A proline at the start of a helix, just past an exposed strand, marked the site on this phage DNA-binding protein. The binder was a 69-residue miniprotein with four strands and one helix.

Target: MNRLKELRQEKKVSQKAIAEMLAVNEKTVSRWENGESNIKPEKAQQLADYFGVSVGYLLGYSDFKTPEDFLDSREIVHHEEVGDIIELKANPIELLTFNTIGEKRIDDFYSALINIANIENKKFGLGAYSSKEEAHRDINHLINNISSLPEDFRDLLVYWTMGTNIQRKIVMDLSKEFANSNNSIDN

Starting binder: MKRKARVRVFYVDKKNIPYLVSEVEIDIDDKGMLKILKDAIEKAPEGVKYVIVETQFEDGEIETLIKKQ

In silico complex, binder last:
Amino acid sequence: MNRLKELRQEKKVSQKAIAEMLAVNEKTVSRWENGESNIKPEKAQQLADYFGVSVGYLLGYSDFKTPEDFLDSREIVHHEEVGDIIELKANPIELLTFNTIGEKRIDDFYSALINIANIENKKFGLGAYSSKEEAHRDINHLINNISSLPEDFRDLLVYWTMGTNIQRKIVMDLSKEFANSNNSIDN
Amino acid sequence: MKRKARVRVFYVDKKNIPYLVSEVEIDIDDKGMLKILKDAIEKAPEGVKYVIVETQFEDGEIETLIKKQ
Repeated sequence: MNRLKELRQEKKVSQKAIAEMLAVNEKTVSRWENGESNIKPEKAQQLADYFGVSVGYLLGYSDFKTPEDFLDSREIVHHEEVGDIIELKANPIELLTFNTIGEKRIDDFYSALINIANIENKKFGLGAYSSKEEAHRDINHLINNISSLPEDFRDLLVYWTMGTNIQRKIVMDLSKEFANSNNSIDN
Repeated sequence: MKRKARVRVFYVDKKNIPYLVSEVEIDIDDKGMLKILKDAIEKAPEGVKYVIVETQFEDGEIETLIKKQ
């Protein structure tokens, strides 16, 4: 269940005002709040930015408004050598893709990446992953390399990954059009 | 009780984006992890918000140490 209604009421903003901000029909906002339709990623990001929360919190995929709130909720362990630290039994990339898809959807993201990788491997006569652990190990390495890229580029790759084949083609075609336009000196 | 592990060091900038700065496979224990974290903290560039040391053991167990700067 998303938190759009709760956040809107806390900020004392009408459904109409939200609809106008997002250039959508007021009925669309009502359907989002009632769970009758899903908030699309672009609109979810705009709403999350407006309310000052992560997309994952807005969509109900995280219980923490920000990554800082998550870390601040963790138990602190003191060591003389390094001072106060947080100790976790979790992959830190799950924490840090938080703003894009939320902590509860990390498995969905990994599954989408594994599926794409298996499709591409099959095209080149390569085998699919032999185990879930092997796939996760490779995907973690890929994501670590992606995570060193600018945030908006990382977010684009995450959204692209979780799309359908048709949606990915549309994004690729648009990207090609933008690149061709930018070959002029006037961009 | 040192165990064979993959140890990765990440810095996280103020935009909450982690980037990998070191990866090694070594036999390591808790003291070794803390030493790697200490060295990473000392070498952290200005603007680093978190320093992270992730240790993944051969059995799949993960231990992650995080220092808020």

Nothing was measured: every complex was a predicted structure, and effects on binding were inferred from how its interface scored.

At the outset, binder strand 4 paired with the target's strand, making backbone hydrogen bonds from T64 to target L88 and from I66 to target I86. The binder's helix rested on target H79, V82 and I85, and its sheet covered target P92 and I93. Below, residues belong to the binder unless labelled as the target's.

The first mutant, E63Y with L65V in strand 4, scored below the starting design. Y63 replaced an awkward approach to target E87 with a hydrogen bond, but gave up the salt bridge to target K89, while the shorter V65 no longer reached target E87. The pose shifted and E61 lost its salt bridge too, so reduced charge pairing may have contributed.

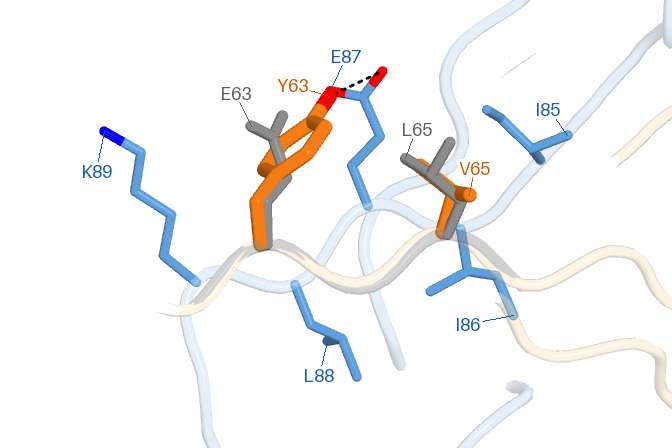
E63Y and L65V beside target I85, E87 and K89, with the old binder laid onto the new pose, old side chains in gray, new ones in orange and target residues in blue. In every panel, a dashed line is a polar contact in that particular model; the description keeps to bonds found in a majority of the models.

R8H in strand 1, K15I in a loop and T64Y in strand 4 together underperformed in silico, and no reliable pose emerged. R8 and K15 had been peripheral, whereas T64 had sat against target P92 and bonded to the backbone of target A90. A tyrosine was plausibly too bulky there.

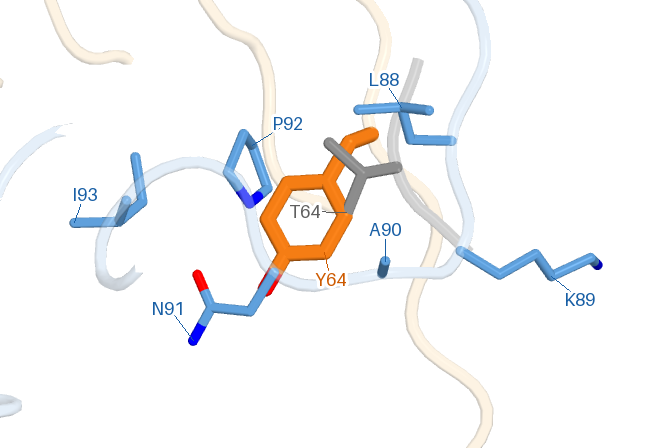
T64Y beside target L88, A90 and P92.

Combining P18K in strand 2, L34Q in the helix and K67M in strand 4 brought a large predicted loss. The binder could not be placed with confidence. P18 had packed against target I93 and L96, L34 against target H79, and K67 had bonded to the backbone of target V82 and D84; disturbing any of these could have mattered.

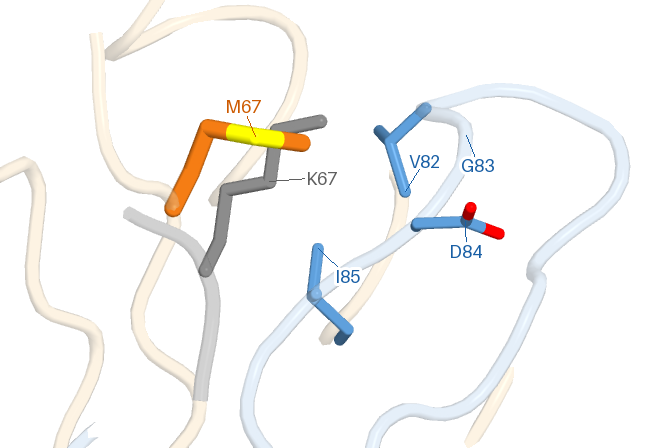
K67M beside target V82, D84 and I85.

With F10H, L37R, K49M and Y50F, spread over the sheet and helix, the modelled interface deteriorated. In a shifted pose, H10 let go of target I93 and R37 of target V82 and I85, as one might expect of polar groups facing hydrocarbon. M49 forfeited the salt bridge to target E68, although F50 still covered target L71.

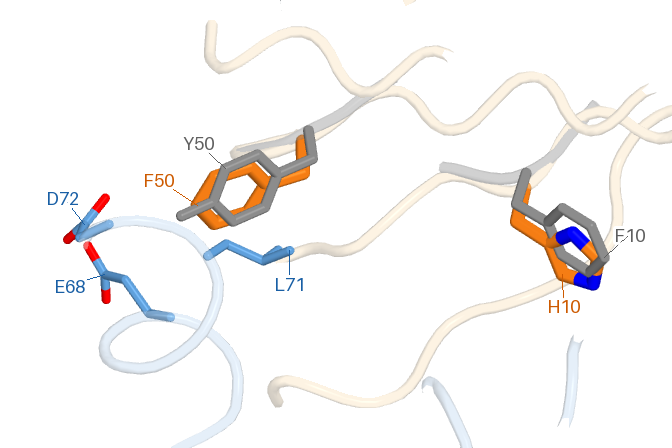
Y50F and F10H, with target E68, L71 and D72 and the old binder laid onto the new pose.

N16F in strand 2 and E54Q in strand 3 outperformed the starting design in silico, and this mutant became the running best. F16 lay against target E68 instead of hydrogen bonding to it. Where E54 had only grazed target N91, the neutral amide of Q54 bonded to it, and R8 now engaged target H141 and N144. Either substitution could have been responsible.

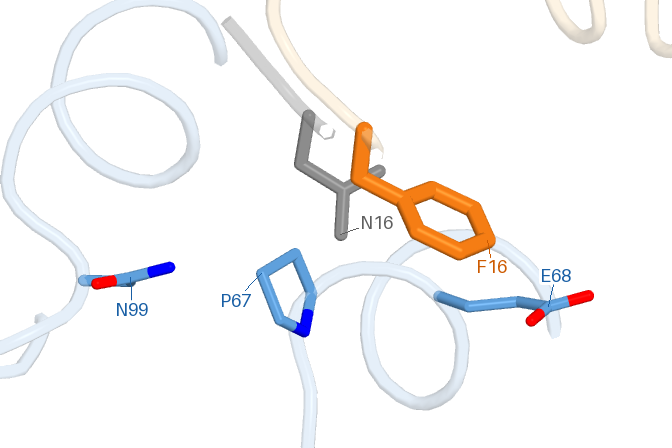
N16F beside target P67 and E68.

F10A, L20W, E61I and I66K, all in the sheet, scored far below the running best and left no dependable pose. They removed the ring on target I93 and the acid paired with target K89, enlarged a marginal residue, and put a charge where I66 had met target I86.

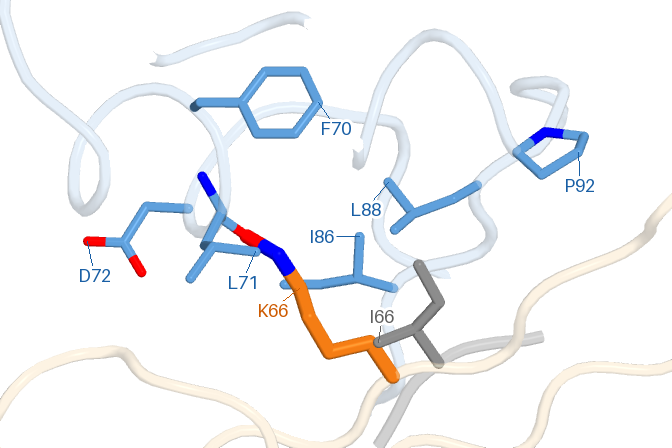
I66K among target L71, I86, L88 and P92.

The strand 4 pair T64V and I66Q was predicted to be very harmful, with the binder's placement again uncertain. Both positions had supplied backbone bonds to the target's strand. Losing the hydroxyl at 64 and the hydrophobic side chain at 66 may have undermined that pairing.

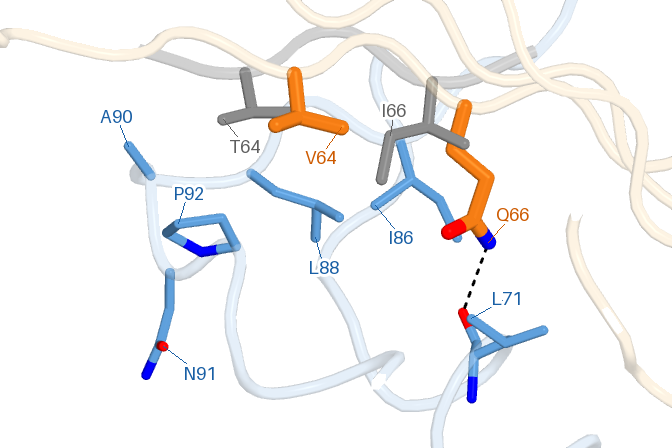
T64V and I66Q beside target I86, L88, A90 and P92.

Next came R8T, P18A and T64S in the sheet with L34K in the helix, a predicted gain that was carried forward. A18 traded packing on target I93 and L96 for backbone hydrogen bonds with target S147 and S148, perhaps because replacing proline frees a backbone NH. S64 preserved the threonine's contacts, and K34 lay along target H79 and E81. T8 lost the arginine's bond to target H141, so not every substitution need have helped.

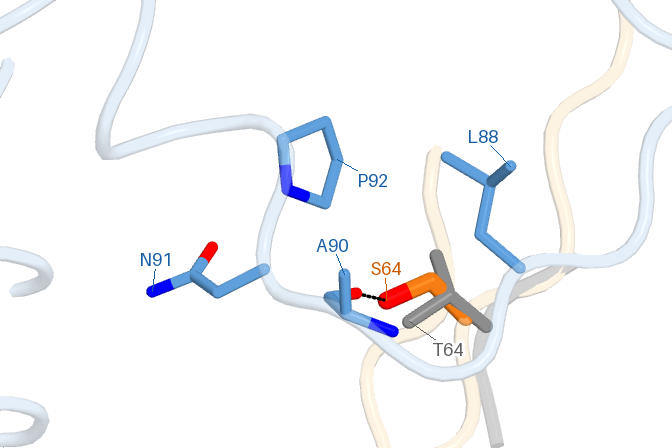
T64S beside target L88, A90 and P92.

Y50H and F57W in strand 3, together with S64V, underperformed the new running best in silico. H50 added a hydrogen bond to target E68, and W57 stayed at the fringe. V64 still paired with target L88 but had no hydroxyl for the backbone of target A90, a likely cost.

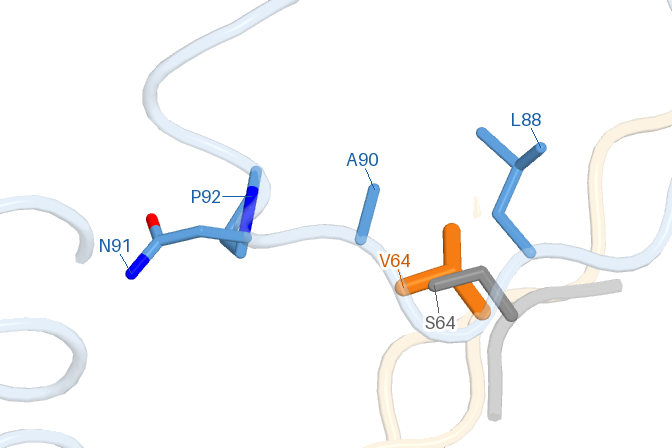
S64V beside target L88, A90 and P92.

With T8Q in strand 1, E58L in a loop and K67Y in strand 4, the modelled interface improved, and all three were kept. The longer Q8 hydrogen bonded to target N144, which T8 had scarcely reached. Y67 stayed on target I85 without the lysine's bonds to the target backbone, L58 remained marginal, and V12 picked up target L96.

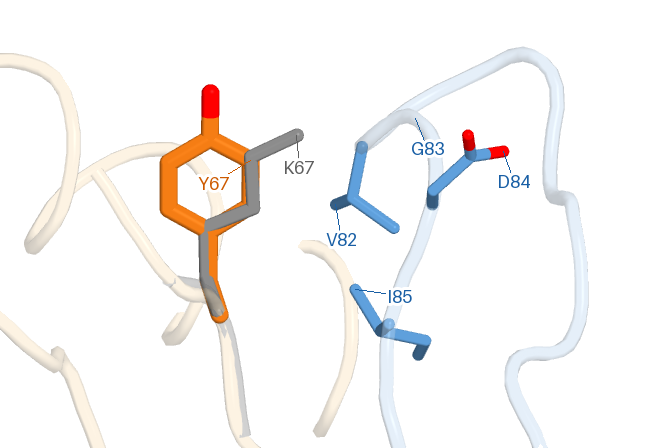
K67Y beside target V82, D84 and I85.

The mutant carrying F16T, L37F and K68R scored below the running best. F16 had by now spread across target P67, E68 and L96, and the small T16 retained only target E68. Since F37 and R68 kept their partners, the missing ring was a reasonable suspect, though L65 and Y67 also came off target I85.

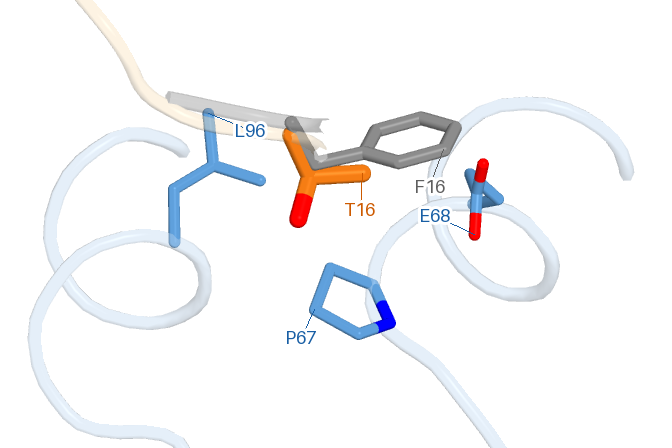
F16T beside target P67, E68 and L96.

L20F, Q54Y and S64T, across the sheet, produced a large predicted loss. Q54 had been hydrogen bonding to target N91, N140 and N144; the tyrosine kept only the bond to target N140. With F20 peripheral and T64 reproducing the serine's contacts, the broken amide network seemed the likeliest cause.

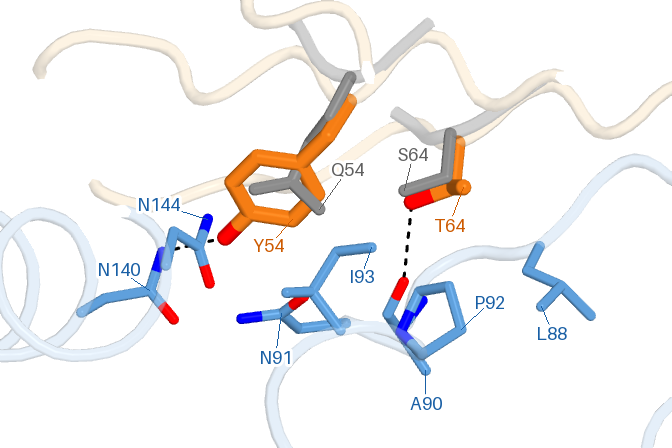
S64T and Q54Y among target A90, N91, P92, N140 and N144.

At the end of strand 4, I66V with K68I was predicted to be harmful. V66 held its backbone bond but, one carbon smaller, lost its packing against target I86, L88 and P92. I68 gained contact with target I86 at the price of the salt bridge to target D72.

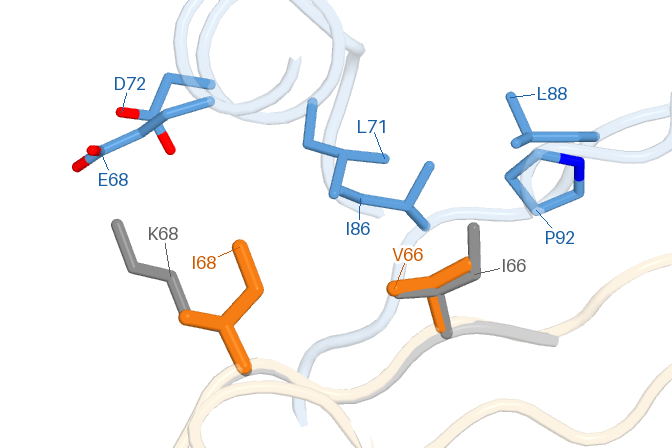
I66V and K68I beside target D72, I86, L88 and P92.

Pairing R6F in strand 1 with S64V made the modelled interface deteriorate sharply. F6 removed a like charge near target R137 but lost touch with target H141. V64 again lacked the bond to target A90, while Q54 lost its bond to target N140 and Q56 its packing there.

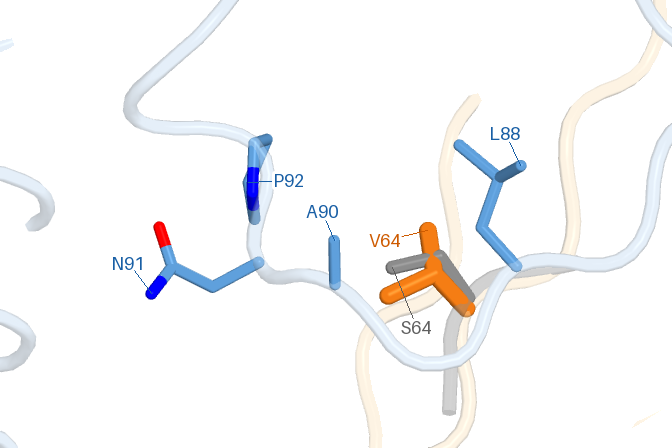
S64V with target L88, A90, N91 and P92.

Q56F in strand 3, with L58I and D59N in the following loop, scored far below the running best. F56 stayed on target N140 but exchanged target R137 for target H141, and Q54 lost its bond to target N140. The loop residues had hardly touched the target, so the ring may have disturbed its polar neighbours, though an effect on loop shape was also possible.

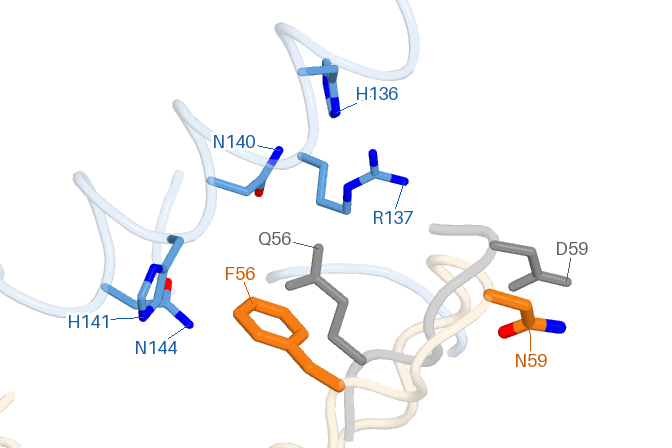
Q56F and D59N, with target R137, N140 and H141.

The sheet substitutions F10Q, I52L, Q54E and Y67H underperformed badly in silico. Q10 and H67 kept their predecessors' partners, and L52 settled onto target P92 and I93. E54 no longer bonded to target N140, and Q56 left target R137 and N140. A carboxylate cannot donate hydrogen bonds as an amide does, which may explain part of the drop.

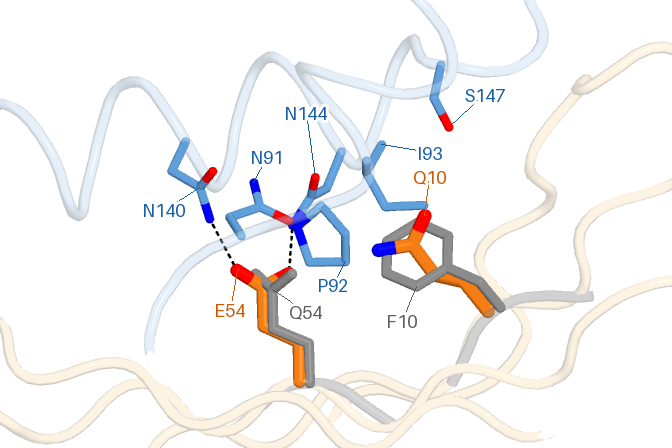
Q54E and F10Q among target N91, I93, N140 and N144.

In the helix, K34E, L37I and I41V amounted to a large predicted loss. E34 left target H79, I37 kept target I85 but not target V82, and V41 made no lasting contact. The pose shifted and Q8 lost its bond to target N144. An acid near target E81, along with reshaped hydrophobic side chains, may have unseated the helix.

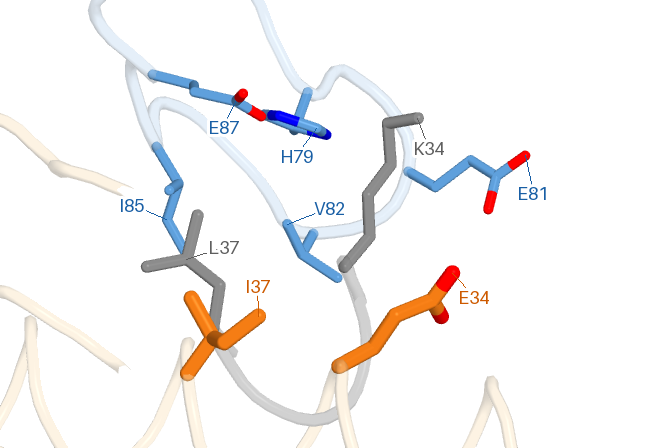
K34E and L37I beside target H79, E81, V82 and I85.

F16L with Q56W scored below the running best. L16 held target P67 and E68 but fell short of target L96. W56 lost target R137 and, as with phenylalanine at this position, the bond from Q54 to target N140 disappeared.

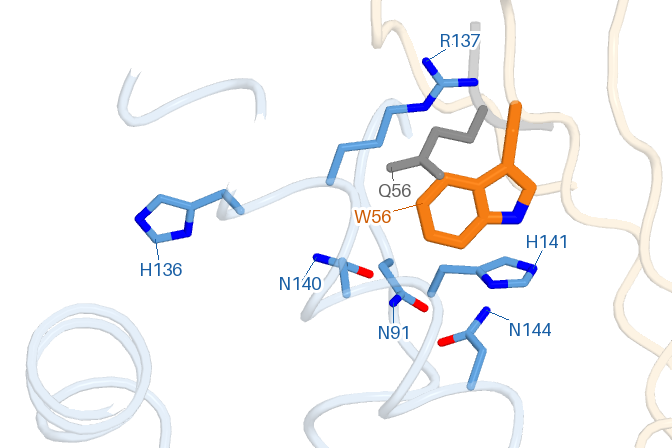
Q56W beside target R137, N140 and H141.

The overall best was therefore the tenth mutant, which carried R8Q, N16F, P18A, L34K, E54Q, E58L, T64S and K67Y relative to the start. It scored far above the starting design, and its interface was predicted with confidence.

Final binder: MKRKARVQVFYVDKKFIAYLVSEVEIDIDDKGMKKILKDAIEKAPEGVKYVIVQTQFLDGEIESLIYKQ

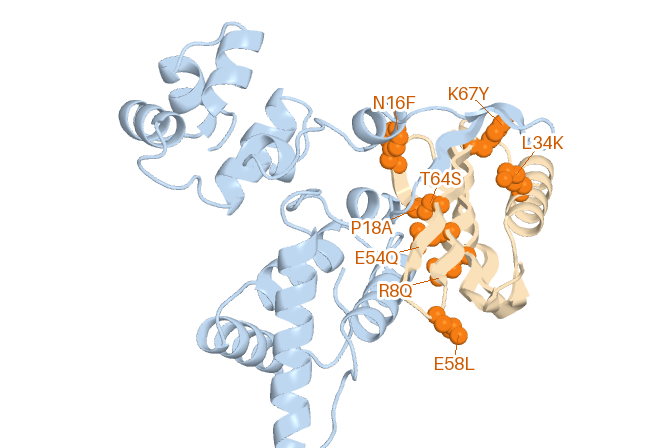
The whole final complex, with the target in pale blue, the binder in pale orange and side chains that differ from the start as orange spheres.

No substitution was tested alone, so the preferences at single positions remain inferences. The predictions favored a binder strand paired with target I86 and L88, bearing a small hydroxyl side chain at 64 for the backbone of target A90 and isoleucine at 66 for hydrophobic packing. Around it, they favored acids at 61 and 63 for target K89 and a base at 68 for target D72. On the neighbouring strands they favored glutamines at 8, 54 and 56 facing the target's asparagines N91, N140 and N144, phenylalanines at 10 and 16 over target I93 and L96, and alanine at 18, with its backbone available to target S147. In the helix, leucine at 37 covered target V82 and I85. The predictions went against designs with valine or tyrosine at 64, a polar or smaller residue at 66, an aromatic ring at 54 or 56, or an acid at 34 or 54.